Designing a minibinder for a Cereibacter glyoxalase family protein

The target, a glyoxalase family protein from Cereibacter or possibly one domain of it, has this sequence: MIDQCSLHVTDLERSRCFYDAALGRLGIPTGRAARSGVHWVGDGVEAFSINEIRSGRNARQVREAHLAFVARSRPAVDAFHAAALRAGGRNDREPGLRPEYHPNYYAALVLDPDGHRIEAVCHTPD

The 63-residue starting binder has this sequence: MYLSVRLEKEDEKGNPFELTLLAKKEDDDYELVAYLVEAENGEISISLEEAKKLWEEYKKENQ

At the site, the binder's third strand pairs through backbone hydrogen bonds with the target strand running from His66 to Val70. The binder's first two strands lie against target Cys5, Val41 and Ala47, while its first helix and the preceding loop meet target Tyr101, Tyr105, Val121 and His123. All structures and effects on binding described here are computed predictions, not laboratory measurements.

What happens when binder Ser45, a loop residue hydrogen-bonded to target His66, gains a methyl group through Ser45Thr? Predicted binding hardly changes, so the starting design stays. Threonine rests against target His66 without the hydrogen bond, perhaps an even trade.

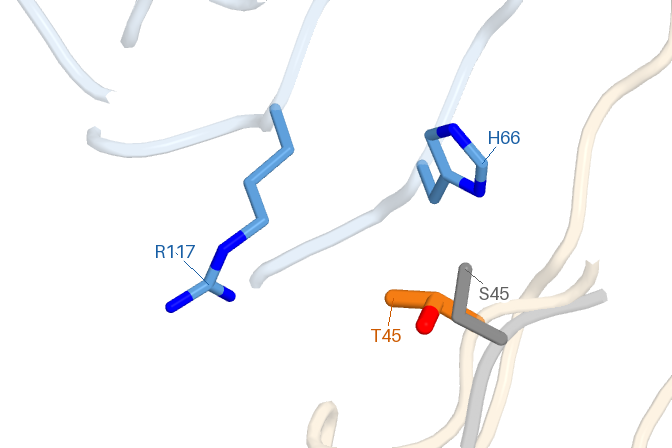
Ser45Thr beside target His66 and Arg117, with the old side chain gray, the new one orange and target residues blue. Throughout, dashed lines are the polar contacts of just the one model drawn; some don't hold up in repeat predictions, and the text doesn't count them.

How do Leu22Ala, Glu43Lys and Leu48Glu fare together? In the binder, second-strand Leu22 touches target Ala47, loop residue Glu43 has no lasting partner, and helix residue Leu48 nestles among target Val70, Tyr105, Val121 and His123. The modelled interaction gets much weaker. Lys43 reaches target Arg117 and Glu48 hydrogen-bonds to target Tyr105 and His123, but Ala22 only grazes target Cys5. Lost packing and a charge placed among valines are both plausible causes.

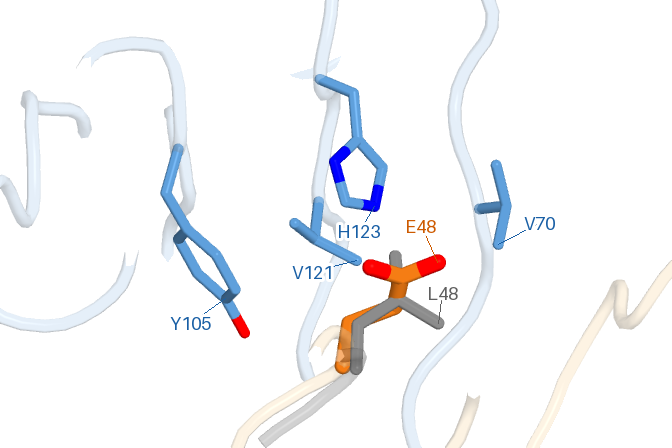
Leu48Glu among target Val70, Tyr105, Val121 and His123.

Binder Tyr35, in the paired strand, lies against target His66 and Ala68. What does Tyr35Ile do? It is predicted to impair binding severely. The binder can no longer be placed reliably, which suggests that the flat ring provides support that a branched side chain cannot.

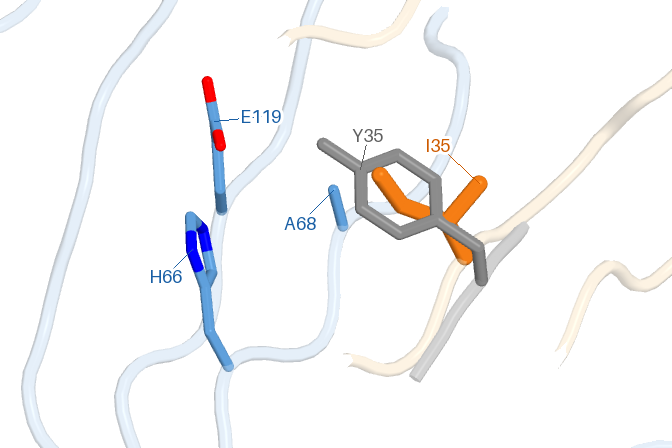
Tyr35Ile near target His66, Ala68 and Glu119.

What about Ala39Leu, at a binder loop position whose backbone bonds to that of target Glu64? This replacement is computed to be highly unfavorable. No dependable bound arrangement emerges, so crowding of the loop is only a guess.

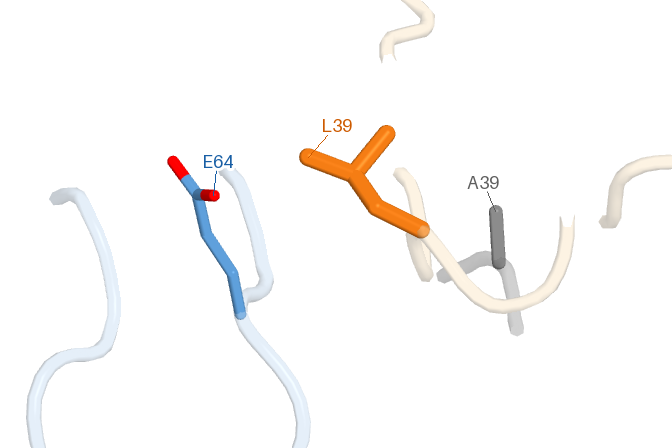
Ala39Leu next to target Glu64.

Suppose Ala34Leu, Ala39Lys and Asn41Lys come together: what follows? Binder Ala34, in the third strand, touches target Phe69, while loop residues Ala39 and Asn41 respectively bond to and brush target Glu64. The modelled interaction weakens sharply. Leu34 adds contact with target Cys5, Lys39 keeps the backbone bond, and Lys41 has no steady partner. Positions 34 and 39 may prefer small residues, but the contacts do not settle the cause.

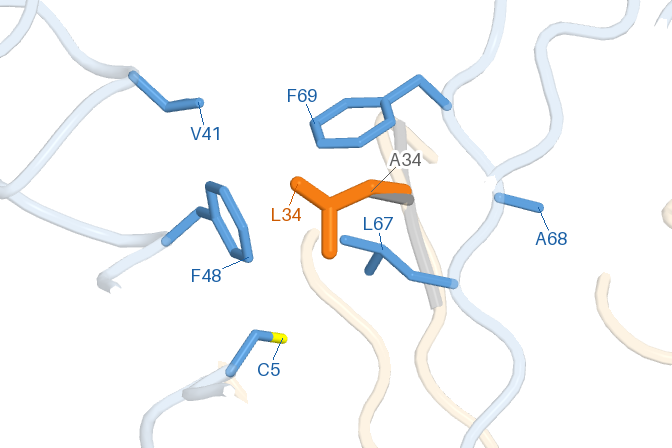
Ala34Leu with target Cys5, Phe48, Leu67 and Phe69.

Binder Glu49, in the first helix, leans on target His102. How does Glu49Thr compare? It is predicted to improve binding, and this variant becomes the best design so far, the base for what follows. Thr49 hydrogen-bonds to the backbone of target Tyr101, so a short hydroxyl side chain seems to suit this target loop better than a long acidic one.

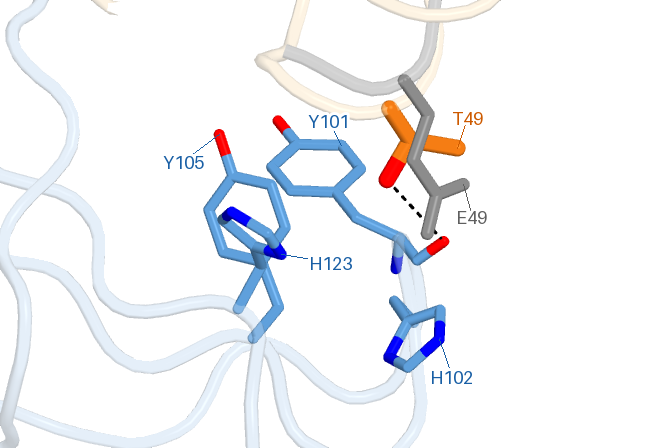
Glu49Thr near target Tyr101, His102 and Tyr105.

With Thr49 in place, binder Ala39 only skims target Arg63. What is the effect of Ala39Glu? The replacement is computed to be unfavorable. Glu39 makes a backbone bond with target Glu64, and binder Glu18 gains a salt bridge to target Arg63, but contacts with target Gln4 and Arg117 are lost elsewhere. A larger residue here may shift the binder's seating.

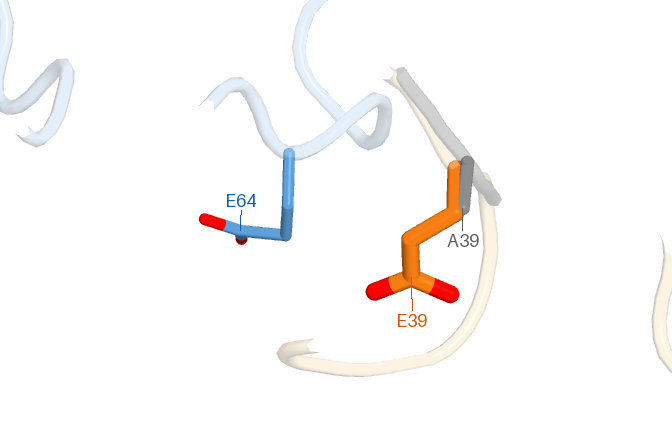
Ala39Glu next to target Glu64.

What comes of combining Ser4Thr, Glu43Ser and Leu48Tyr? Binder Ser4, in the first strand, hydrogen-bonds to target Gln4, binder Glu43 grazes target Arg117, and binder Leu48 occupies the target's Val70 and Val121 patch. Predicted binding stays about level, and the variant is not kept. Tyr48 adds a hydrogen bond to target His123, Ser43 bonds to target Arg117, and Thr4 switches to target Asp3. Lost bonds, including binder Ser45's to target His66, may offset the gains.

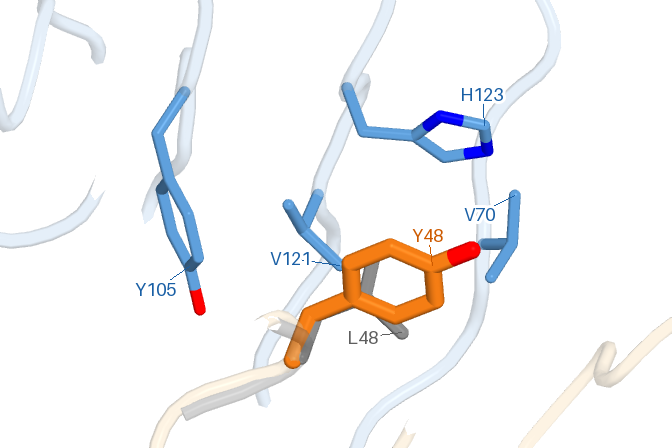
Leu48Tyr among target Val70, Tyr105, Val121 and His123.

How does the binder respond to Tyr2Met, Ala34Phe and Gly42Glu? Its first-strand Tyr2 covers target Val41, Gly42 and Glu46, its Ala34 meets target Phe69, and the loop backbone at its own Gly42 bonds to target Arg117. The set is predicted to impair binding greatly, leaving no trustworthy placement. Bulk at position 34 is again a suspect, though any of the three could be responsible.

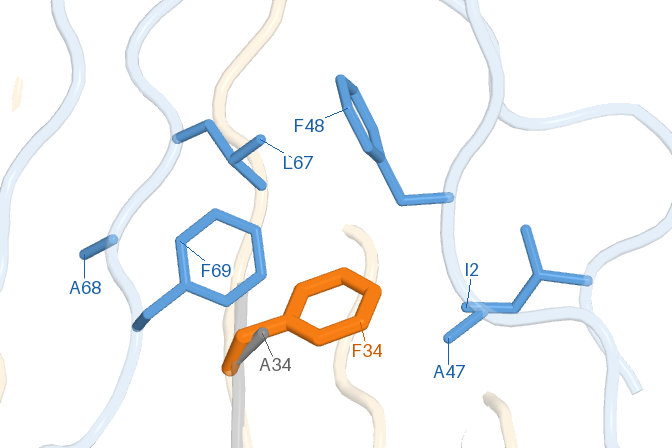
Ala34Phe near target Phe48, Leu67 and Phe69.

Binder Ser47, just before the helix, sits against target Tyr101 and Tyr105. What if Ser47Gly removes its side chain? The modelled interaction gets weaker. Glycine keeps only a faint contact with target Tyr105, and probably loosens the loop as well.

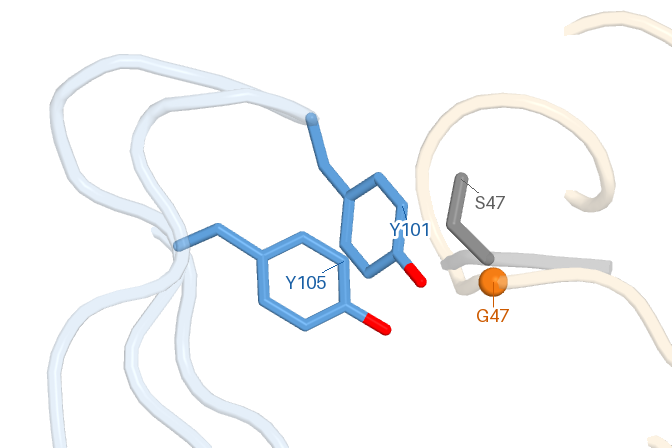
Ser47Gly beside target Tyr101 and Tyr105.

What if Glu43Ser and Leu48Tyr are joined by Met1Ser? Binder Met1, at the chain's tip, has no stable partner, binder Glu43 grazes target Arg117, and binder Leu48 touches target Val70, Tyr105, Val121 and His123. The combination is computed to be favorable, and all three replacements join Thr49 in the best design so far.

Tyr48 keeps leucine's packing partners and adds a hydrogen bond to target His123, while binder Ser45 gains one to target Arg117. Ser1 and Ser43 make little or no contact. A ring bearing a hydroxyl plausibly suits this partly hydrophobic, partly polar patch. Still, Tyr48 cannot take sole credit, since the related variant with Ser4Thr shows no predicted gain.

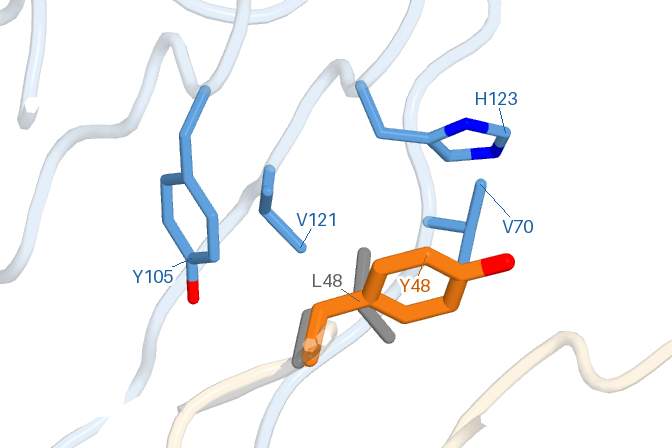
Leu48Tyr with target Val70, Tyr105, Val121 and His123 around it.

Binder Leu36, in the paired strand, contacts target Cys5 and Leu67. Where does Leu36Phe lead? It is predicted to impair binding. The ring additionally reaches target Phe48 and Phe69, but binder Tyr2 loses target Gly42. Touching more residues need not mean fitting better, and the extra bulk may push nearby strands out of position.

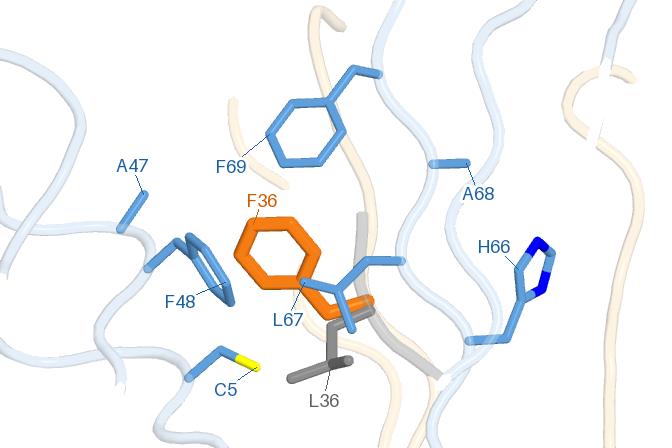
Leu36Phe among target Cys5, Phe48, Leu67 and Phe69.

Does reversing a charge with Glu10Lys matter, at a first-strand binder position with no regular target contact? The replacement is computed to be about neutral and is not carried forward. Lysine finds no partner either, probably because it lies too far from the target.

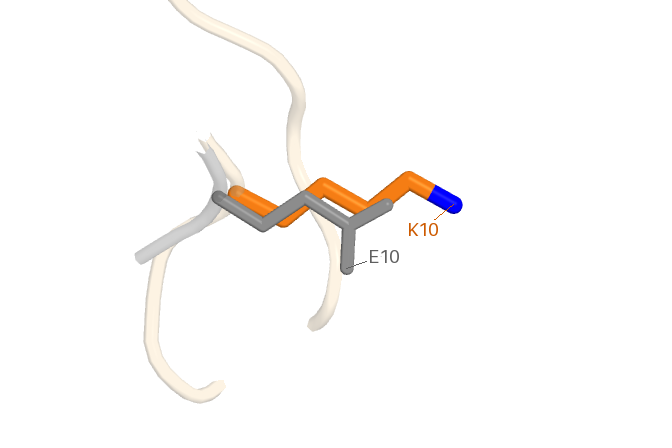
Glu10Lys, with no target residue near enough to be drawn.

What do Tyr2Phe, Ser4Pro and Val37Thr do to the binder's strands? Tyr2 rests on target Val41 and Gly42, Ser4 bonds to target Gln4, and Val37 pairs with the backbone of target His66. The modelled interaction becomes weaker. Phe2 shifts toward target Val45 and Ala47, Pro4 touches target Gln4 without the hydrogen bond, and Thr37 keeps the pairing. Proline lacks an amide hydrogen and may disturb the strand, although its effect is not isolated.

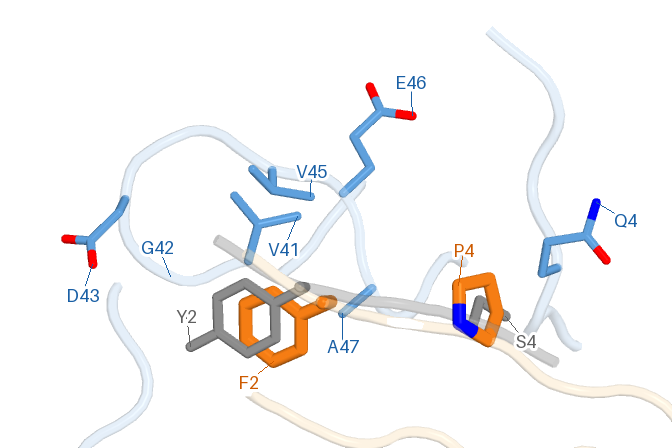
Tyr2Phe and Ser4Pro near target Gln4, Val41, Gly42, Val45 and Ala47.

How about Val37Ser, Ser47Ile and Tyr48Glu? These binder positions meet target His66, the target's Tyr101 and Tyr105, and its Val70 and Val121 patch, respectively. The variant is computed to be strongly unfavorable. Ser37 and Ile47 retain their partners, but Glu48 loses target Val70 despite still bonding to target His123. Both variants with Glu48 fare very poorly, hinting that the patch disfavors a charge, though both contain other replacements.

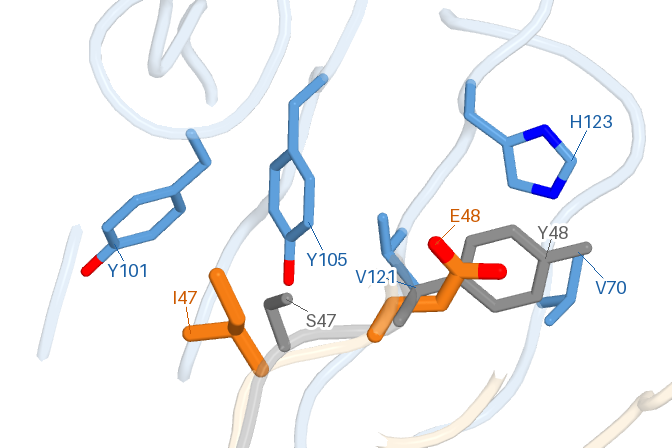
Tyr48Glu and Ser47Ile with target Val70, Tyr101, Tyr105, Val121 and His123.

Binder Ser45 now hydrogen-bonds to target His66 and Arg117. What does Ser45Thr do in this setting? The modelled interaction is essentially unchanged, and serine stays. Threonine touches target His66 but makes neither bond. Those bonds may be worth little, or a new salt bridge from binder Glu40 to target Arg63 may compensate.

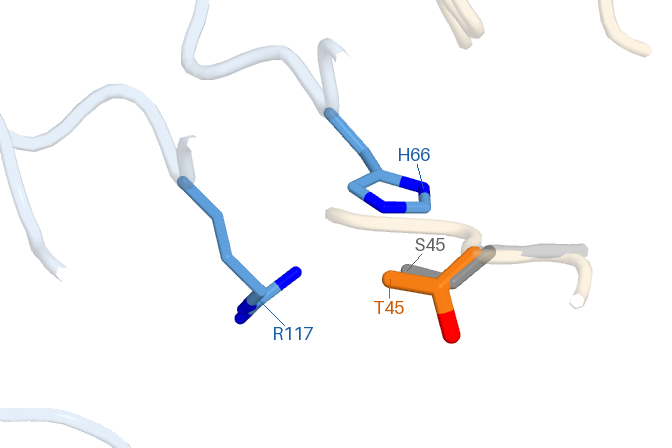
Ser45Thr beside target His66 and Arg117.

What results from Tyr35Ile, Glu38Tyr and Tyr48Leu? Binder Tyr35 lies on target His66 and Ala68, Glu38 in the same strand brushes target Ser6, Arg63 and Ala65, and binder Tyr48 fills the patch by target His123. Together they are predicted to impair binding drastically, and the binder's position becomes uncertain. Tyr35Ile does the same alone, so it may be sufficient explanation.

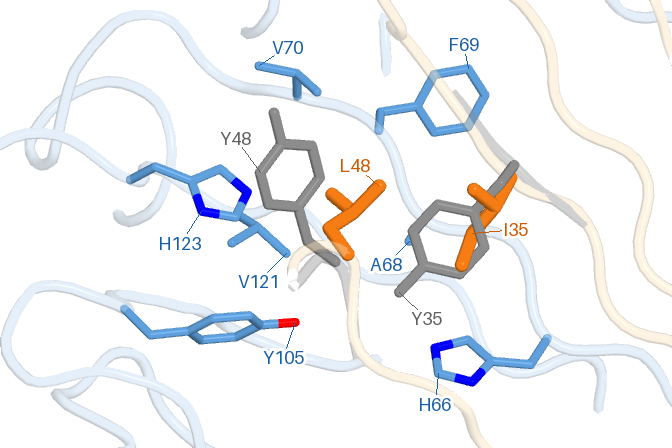
Tyr48Leu and Tyr35Ile near target His66, Ala68, Val70, Tyr105 and His123.

And Ser47Asp, where the binder's serine lies against target Tyr101 and Tyr105? The modelled interaction weakens. Aspartate touches both rings too, so the cost may come from placing a charge against them, or from binder Leu22 losing target Val41 and binder Ser45 losing its bond to target Arg117.

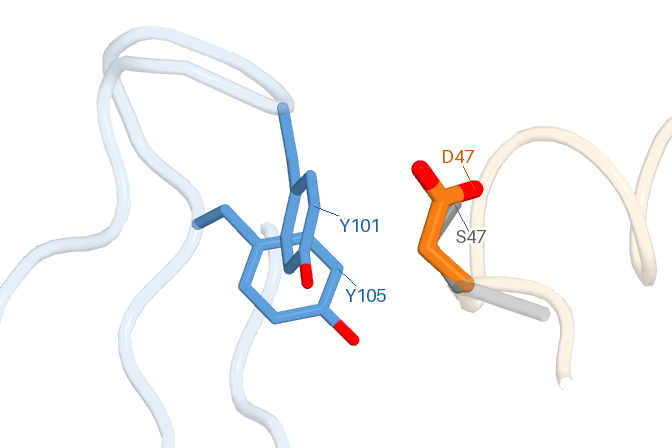
Ser47Asp beside target Tyr101 and Tyr105.

The best design overall carries Met1Ser, Glu43Ser, Leu48Tyr and Glu49Thr. It is predicted to bind far better than the start, with a confidently modelled interface, and has this sequence: SYLSVRLEKEDEKGNPFELTLLAKKEDDDYELVAYLVEAENGSISISYTEAKKLWEEYKKENQ

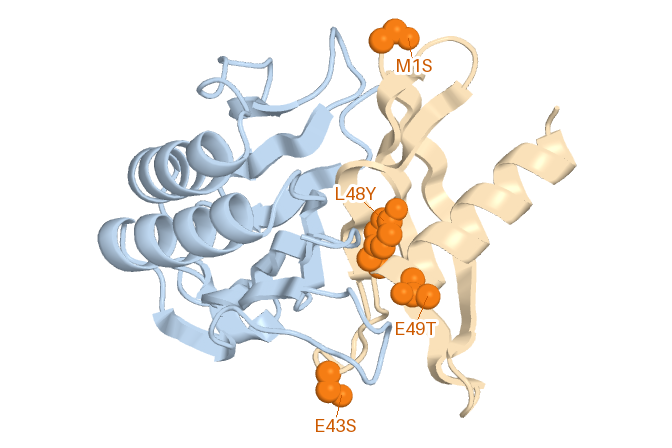
The whole final complex, with the target pale blue, the binder pale orange and side chains that differ from the start as orange spheres.

For this target, the predictions favor a binder strand, Val33 to Val37, paired with target His66 to Val70. It works best with tyrosine at 35, leucine rather than phenylalanine at 36, and probably a small residue at 34, followed by alanine at loop position 39. Around the start of the binder helix, they favor serine at 47 against the target's tyrosines, threonine at 49 to bond with the backbone of target Tyr101, and a large uncharged residue at 48, tyrosine in the best design. Binder Tyr2, Ser4 and Leu22 appear to support the other flank, though none is varied alone.

The predictions argue against isoleucine at binder position 35, larger residues at 39, and glycine or aspartate at 47. Less certainly, because the evidence comes from combined replacements, they also disfavor bulk at 34, proline at 4 and glutamate at 48.